# Substitutions in a minibinder against a bleomycin resistance protein

Target, bleomycin resistance protein from Ponticaulis (possibly one domain of it): MATPNLPSNDFDRTEAFYGSLGFETRYRDQGWMILKRGDLIIEFFPMKIDPTESWFSVCFRVDDLDKLRADFAKAPVPEELKPAMRFGNIKTEPHGIRLFYLSDPDGSLIRAIDNTYES

Starting binder, 94 residues: SLKYFKLIEETRKEVKKAVDEGKKQEAKQYVQQIKSFLTRAEYNVHEDPNDKDAKEDLRLAIEQAKQLKKEHPDFLKGLGFELLLKEVEGALYN

In silico complex, binder last:
């Protein structure tokens, strides 16, 4: 399984942000951090990055997008981190694809997308 | 908002170079960059569906991504590229 690797200016801040969203720290040292929430796994490396210039992103593919968004909406995200989060509403595309976005404190874009199955 | 298609065009050249030189891991990293640029172009359209510049950037970005698929069809298998491309095309119909 390949997991996304994202930059972090500050592991404490990254851990606090994702922790508020329900991620647990599975590993952390000075040079690496692994956060997990159910099937969602993200790995972090230290890097000085301007959050407004980042193009890093990760895709969260989930079976229940409405529940994920509802859980994130209730999450105790630190107040100082909320403005940069740009927490989006669910968008529905013509082909039934549903997704929402948010940004982490280092500017990485989370693309949360419903597992859209034509069963 | 107007630049992701150009970034993809430039990065396609790096994919070709890396593939031609047998540098598979480097080529995969460039493909991941292209996927991120596509994601950003898609995001800009979803954030403001009336932004004509964002829609044009996404349209051109999709053209660049389709060209990459033509150039490296076997290499892109297993990288989730075709799935992402189908998904971002849907944003043009907002």
């Amino acid at each position: 399984m390949a997991t996304p690797n994202l930059p972090s200016n500050d592991f404490d801040r990254t851990e606090a942000f994702y922790g508020s969203l329900g991620f647990e720290t599975r590993y952390r040292d000075q040079g690496w951090m692994i956060l997990k929430r159910g099937d969602l796994i993200i790995e972090f490396f230290p890097m000085k990055i301007d959050p407004t210039e980042s193009w890093f992103s990760v895709c969260f593919r989930v079976d229940d997008l409405d529940k994920l968004r509802a859980d994130f909406a209730k999450a105790p995200v630190p107040e100082e981190l909320k403005p940069a989060m740009r927490f989006g509403n669910i968008k529905t595309e013509p082909h039934g694809i549903r997704l929402f976005y948010l940004s982490d404190p280092d500017g990485s874009l989370i693309r949360a997308i419903d597992n859209t199955y034509e069963s | 908002s107007l630049k992701y298609f150009k970034l993809i065009e430039e990065t396609r050249k790096e994919v070709k170079k890396a593939v031609d030189e047998g540098k598979k891991q480097e080529a995969k990293q460039y493909v991941q960059q292209i996927k991120s640029f596509l994601t950003r172009a898609e995001y800009n359209v979803h954030e403001d569906p009336n932004d004509k510049d964002a829609k044009e950037d996404l349209r051109l970005a999709i053209e660049q991504a389709k060209q990459l698929k033509k150039e490296h069809p076997d290499f892109l298998k297993g990288l989730g590229f075709e799935l992402l491309l189908k998904e971002v095309e849907g944003a043009l119909y907002n």

The site combined target strands, carrying Arg61, Glu93, Pro94, Ile97, Tyr101, Leu109 and Arg111, with a loop around Trp55. The binder approached through helices 2 and 4, with helix 2 lying against target Trp55 and Tyr101 and helix 4 against target Arg61 and Pro94.

All structures and binding effects here are model predictions, and experiments might show something different. Each step made substitutions in the best design so far and was compared with it.

## Step 1: Leu83Gln and Glu87Asp

Binder Leu83 packed against target Arg61. Binder Glu87 formed salt bridges with target Arg61 and Arg111 and touched Ile97, Arg111 and Ile113.

The variant ranked much lower and was dropped. It had no reliable binding pose. Aspartate keeps the charge but may be too short to reach both arginines, although the loss of leucine could also be responsible.

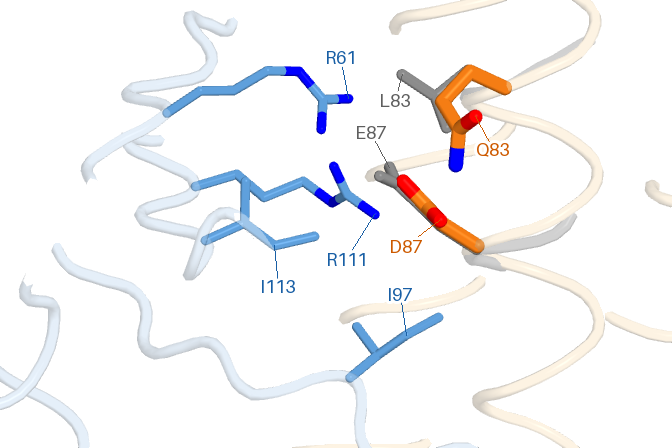
Glu87Asp and Leu83Gln overlaid on the earlier pose near target Arg61 and Arg111, with old side chains in gray, new ones in orange and target residues in blue. Throughout, dashed lines are the polar contacts of just the one model drawn; the text goes by what most predictions agree on, which may be fewer bonds.

## Step 2: Glu47Tyr and Glu87Phe

Binder Glu47, in helix 2, had no persistent target contact, while Glu87 paired with target Arg61 and Arg111.

Together the substitutions were predicted to be very harmful, and neither was kept. The binder could not be placed with confidence. Phenylalanine cannot form salt bridges, a plausible cause, but the two effects were not separated.

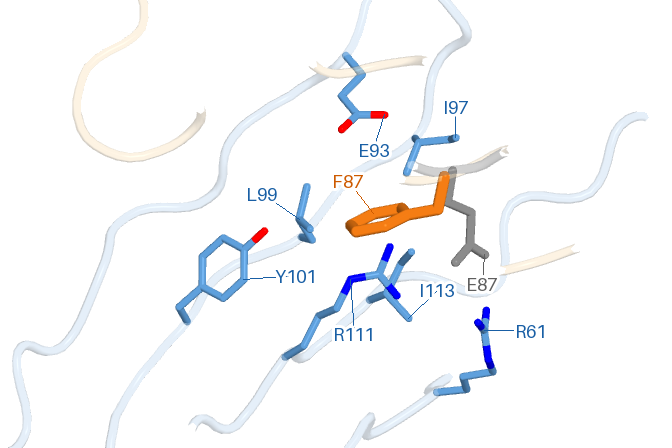
Glu87Phe overlaid on the earlier pose, with target Arg61, Ile97, Tyr101 and Arg111.

## Step 3: Glu47Met

Here binder Glu47, which had no regular partner on the target, was replaced alone.

The modelled interface deteriorated sharply, so glutamate stayed. No dependable pose emerged, and the contacts do not explain why. The result showed that position 47 could also have contributed to the previous loss.

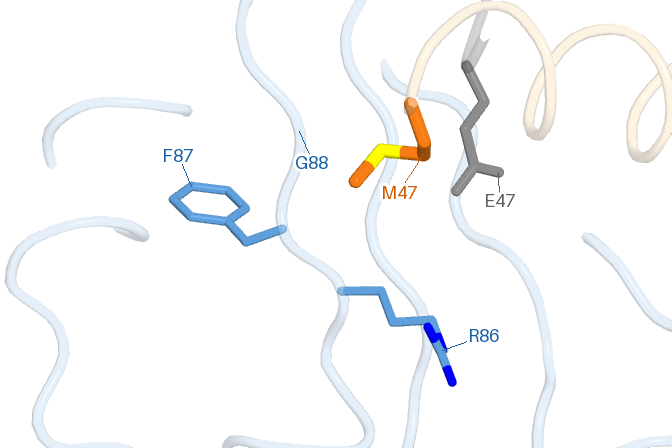
Glu47Met with target Arg86, Phe87 and Gly88.

## Step 4: Glu87Leu

Binder Glu87 lay against target Ile97 and Ile113 while bridging Arg61 and Arg111.

Leucine was predicted to destabilize the complex severely and was rejected. The pose became uncertain. Leucine might suit the isoleucines, but it offers the arginines no counter-charge, which suggests that nonpolar packing was not enough here.

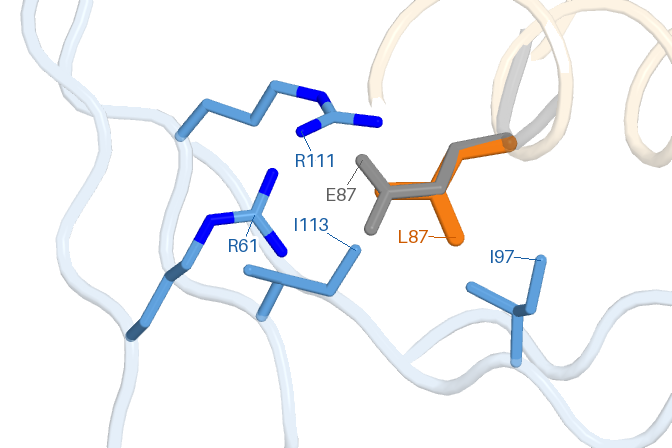
Glu87Leu overlaid on the earlier pose, with target Arg61, Ile97, Arg111 and Ile113.

## Step 5: Glu47Val and Asp53Ala

Neither binder Glu47 nor binder Asp53, in helix 3, touched the target consistently.

This pair ranked lower and was set aside. The new residues also made no lasting contact, and the backbone hydrogen bond from binder Ala91 to target Glu93 disappeared. Removing the acids may have shifted the helices or weakened long-range attraction, but the contacts give no clear cause.

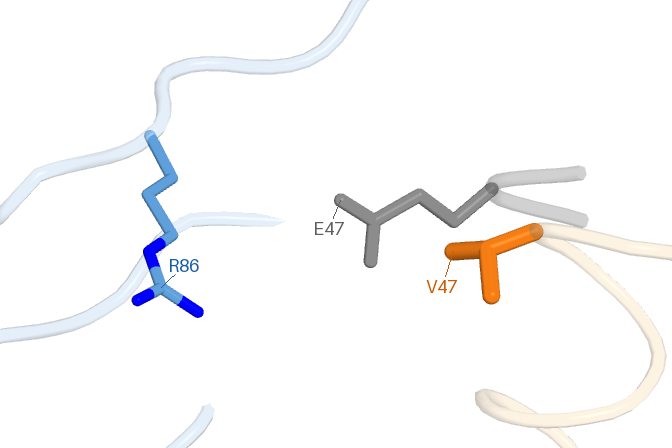
Glu47Val with target Arg86.

## Step 6: Arg40Phe

Binder Arg40, in helix 2, hydrogen-bonded to the backbone of target Ser54, Phe56 and Gly107 and packed against Trp55 and Leu109.

The substitution was predicted to be harmful, and arginine was retained. Phe40 packed against target Trp55, Phe56 and Leu109 but made none of those hydrogen bonds. Neighboring contacts rearranged, and binder Ala91 lost its bond to target Glu93. The ring probably could not compensate for a guanidinium group, which can donate to several backbone carbonyls at once.

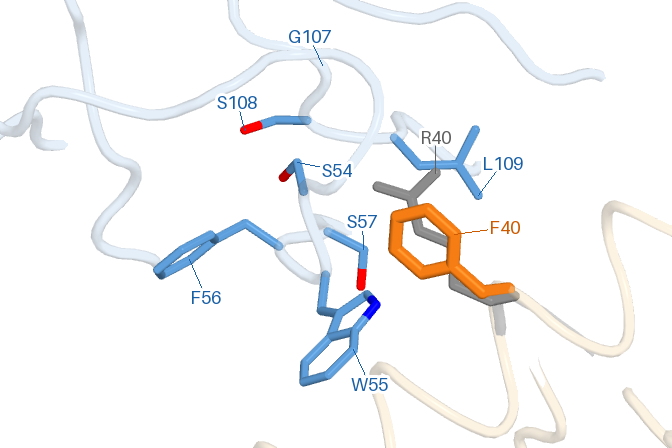
Arg40Phe with target Ser54, Trp55, Phe56, Gly107 and Leu109.

## Step 7: Glu87Tyr

Binder Glu87, the partner of target Arg61 and Arg111, was exchanged for an aromatic residue with a hydroxyl group.

A large deterioration of the modelled interface followed, and the variant was discarded. Again there was no trustworthy pose. Taken together, the variants at this position suggest a need for both negative charge and glutamate's reach, though the evidence on reach came from a double substitution.

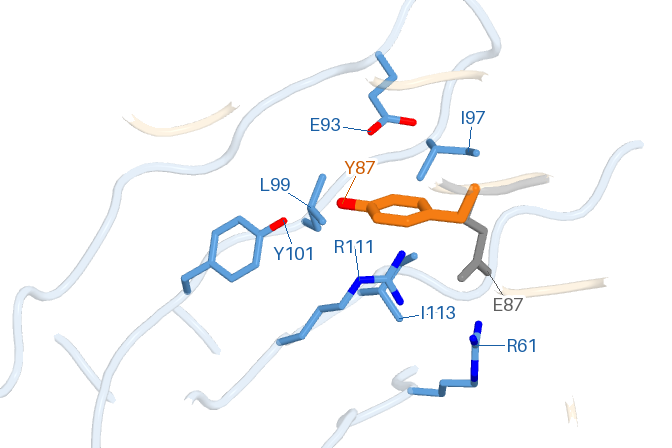
Glu87Tyr overlaid on the earlier pose, with target Arg61, Tyr101, Arg111 and Ile113.

## Step 8: Lys3Arg and Phe37Val

Binder Lys3, in helix 1, had no stable target contact. Binder Phe37, in helix 2, rested against target Trp55.

The pair ranked higher and became the best design so far. Neither Arg3 nor Val37 held a target contact, but binder Ser36 now packed against target Phe56, and binder Thr39 against target Ser57. Helix 2 may have settled differently, though neither substitution could be credited alone.

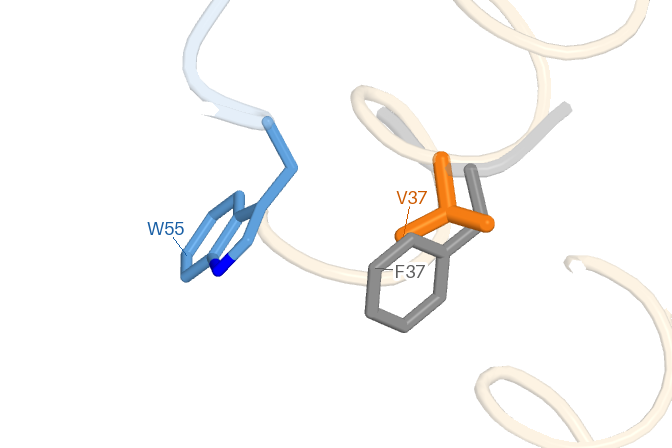
Phe37Val with target Trp55.

## Step 9: Arg3Lys and Arg40His

Binder Arg3 had no steady partner, whereas Arg40 bonded to the target backbone at Ser54, Phe56 and Gly107.

These substitutions were predicted to destabilize the complex greatly, so both arginines remained. No convincing pose was found. Histidine is shorter and usually neutral, and probably could not reproduce those bonds. Lys3 had allowed a pose in the starting design, making position 40 the likelier cause.

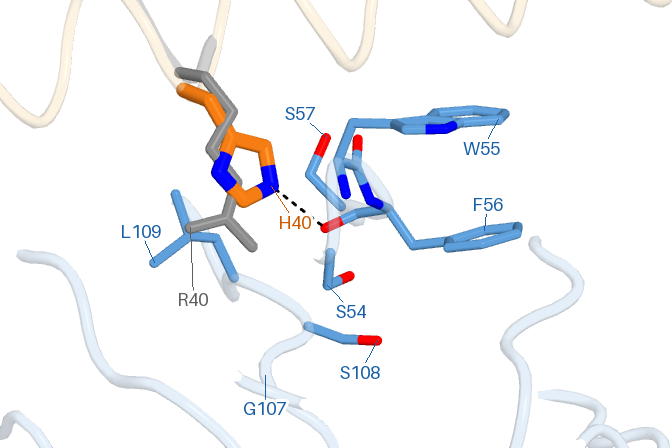
Arg40His with target Ser54, Trp55, Phe56 and Gly107.

## Step 10: Ile8Ala and Val37Phe

Binder Ile8, in helix 1, and Val37 both lacked persistent target contacts.

The modelled interface improved, and both substitutions were carried forward. Phe37 again packed against target Trp55, while Ala8 made no contact. Binder Arg3 gained a hydrogen bond to the backbone of target Glu53, and binder His46 one to target Tyr101. Binder Ser36 lost its packing with target Phe56, as did binder Tyr93 with target Pro94 and His95.

Restored aromatic packing may have helped. However, both removing and restoring Phe37 had accompanied gains, so its own contribution remained unresolved.

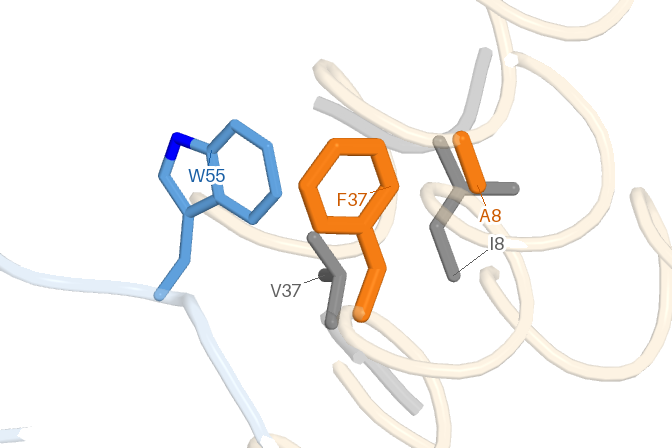
Val37Phe and Ile8Ala with target Trp55.

## Step 11: Gly90Val

Binder Gly90, in helix 4, only grazed target Glu93 and His95.

Valine was predicted to be helpful and joined the best design so far. It packed against target Pro94 and Ile97, while binder Glu87 lost its packing with Ile97 and binder His46 its packing with target Glu93. The branched side chain probably covered a nonpolar patch that glycine had left open.

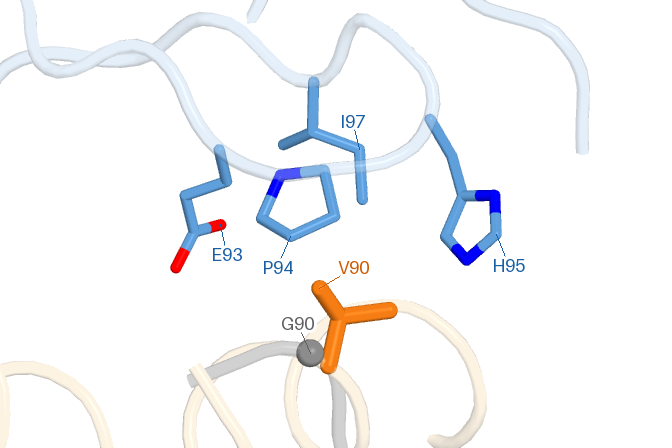
Gly90Val with target Glu93, Pro94, His95 and Ile97.

## Step 12: Phe37Met and Ala91Gly

Binder Phe37 lay against target Trp55, and binder Ala91 by now only brushed target Glu93.

The resulting design ranked lower and was not kept. Met37 still touched Trp55, and Gly91 remained marginal. Binder His46 gained a backbone hydrogen bond to target Lys91, and binder Glu87 regained its contact with target Ile97. Methionine's flexibility or glycine's weak helix preference might have outweighed these additions.

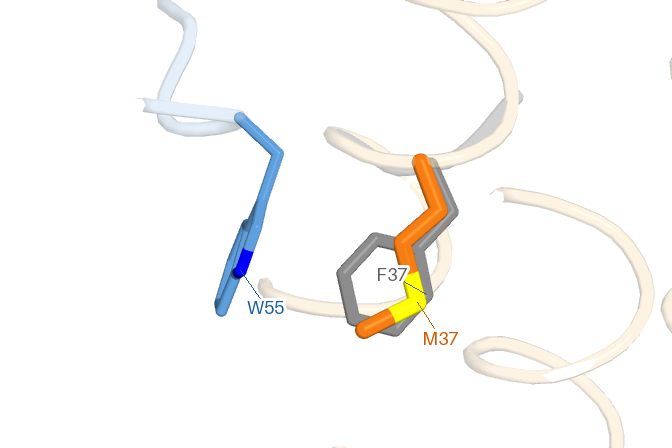
Phe37Met with target Trp55.

## Step 13: Leu84Phe

Binder Leu84, in helix 4, made only glancing contact with target Arg61 and Arg111.

Phenylalanine was predicted to destabilize the complex, so leucine stayed. Both Phe84 and binder Glu42 now packed against target Arg111. The added contacts do not explain the loss, although a bulky ring may have crowded an arginine already engaged in salt bridges.

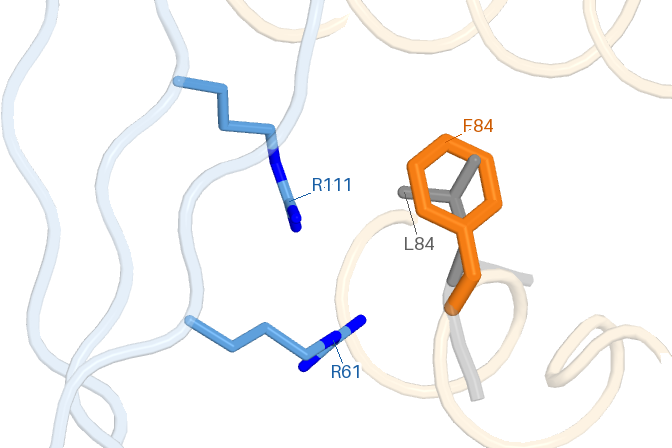
Leu84Phe with target Arg61 and Arg111.

## Step 14: Thr39Asp and Arg40Lys

Binder Thr39 packed against target Ser57 and Arg111, and Arg40 bonded to the target backbone beside Trp55.

The pair was predicted to be strongly harmful and was rejected. The binding pose was no longer well defined. Lysine keeps the positive charge but lacks arginine's planar array of donors, which fits the other losses at position 40. Asp39 may also have contributed, since it placed another acid near binder Glu42.

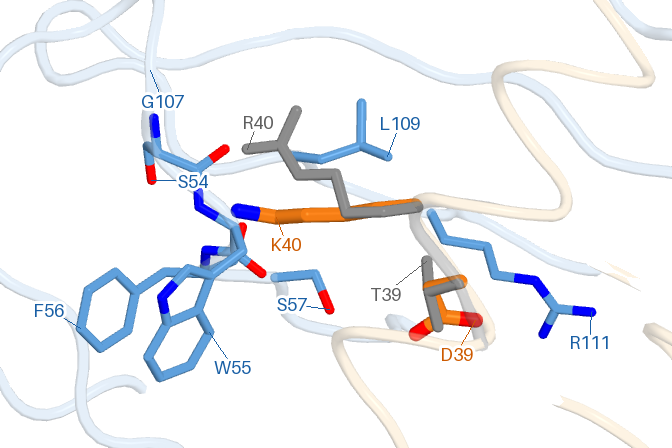
Arg40Lys and Thr39Asp overlaid on the earlier pose, with target Trp55, Ser57, Gly107 and Arg111.

## Step 15: His72Asn

Binder His72 sat in a loop without a regular target contact.

The substitution was predicted to be harmless but brought no gain, and it was not adopted. Asn72 also stayed clear of the target, which probably explains the tolerance. Elsewhere, binder His46 recovered its packing with target Glu93.

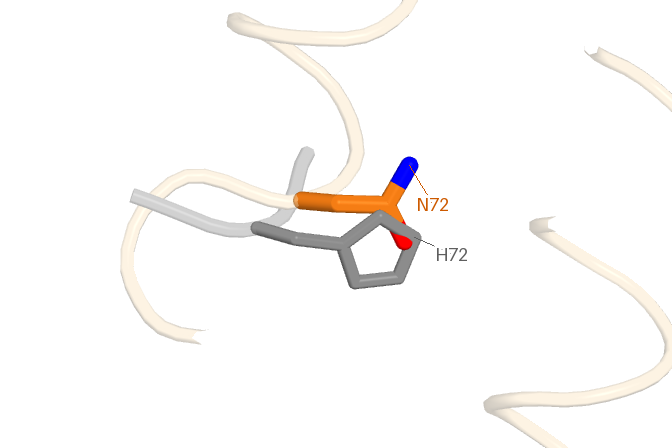
His72Asn, with no target residue close enough to draw.

## Step 16: Gln25Gly

Binder Gln25, in helix 2, had no lasting contact with the target.

The variant ranked about the same, and glutamine was retained. Gly25 made no contact either. Glycine often weakens helices, but this position, away from the interface, apparently tolerated it.

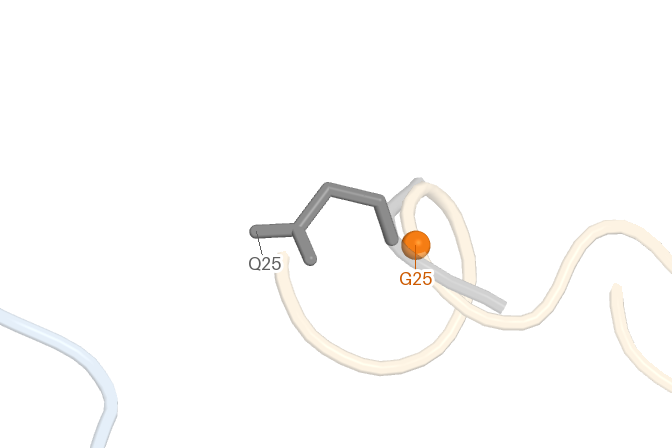
Gln25Gly, with no target residue near enough to show.

## Step 17: Lys35Met

Binder Lys35, in helix 2, likewise had no consistent target partner.

Methionine was predicted to stabilize the complex and was kept. Met35 formed no steady target contact, so the contacts leave the gain unexplained. An indirect effect on helix 2 or on the binder's charge is possible.

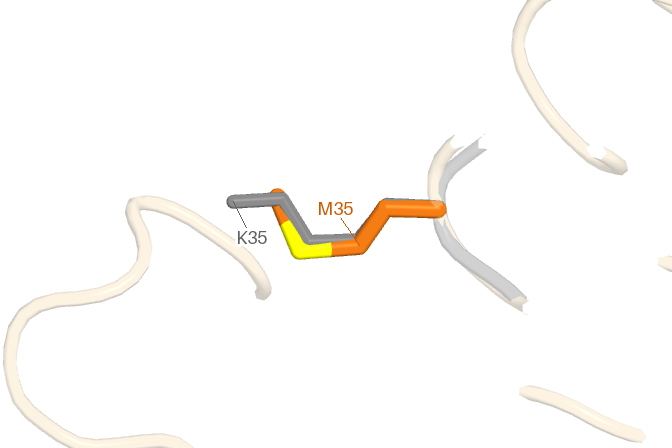
Lys35Met, with no target residue within drawing range.

## The final design

The best design overall carried Lys3Arg, Ile8Ala, Lys35Met and Gly90Val: SLRYFKLAEETRKEVKKAVDEGKKQEAKQYVQQIMSFLTRAEYNVHEDPNDKDAKEDLRLAIEQAKQLKKEHPDFLKGLGFELLLKEVEVALYN

It ranked far higher than the start, and its interface was predicted with confidence. In this model, binder Leu84 packed against target Arg111, binder Glu87 also hydrogen-bonded to target Tyr117, and binder Asn94 contacted target Glu93 and Pro94.

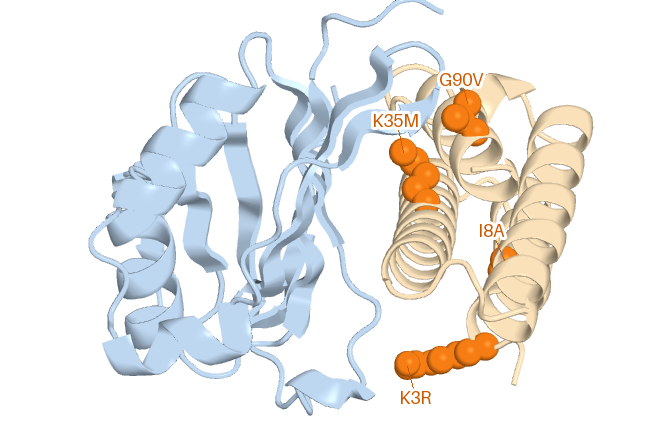
The final complex, with the target in pale blue, the binder in pale orange and the side chains that differ from the start as orange spheres.

## What this target wants from a binder

The predictions favored arginine at binder position 40, donating hydrogen bonds to the target backbone at Ser54, Phe56 and Gly107, and glutamate at 87, pairing with target Arg61 and Arg111. Every variant that replaced either ranked lower, including those that kept the charge, although these carried second substitutions.

A compact nonpolar side chain, valine, was favored at binder position 90 against target Pro94 and Ile97. Binder Gln33, Ser36 and Phe37 covered target Trp55, though the need for an aromatic residue at 37 was not established. Binder Glu42, Tyr43 and His46 supplied polar and ring contacts around target Tyr101 but were never varied. Outside the direct contacts, methionine was favored at 35 for unclear reasons.

The predictions argued against trading the polar anchors at 40 and 87 for hydrophobic bulk, and against enlarging binder Leu84 to phenylalanine beside target Arg111. They also favored keeping binder Glu47, since every variant that replaced it ranked lower even though it had no steady contact with the target.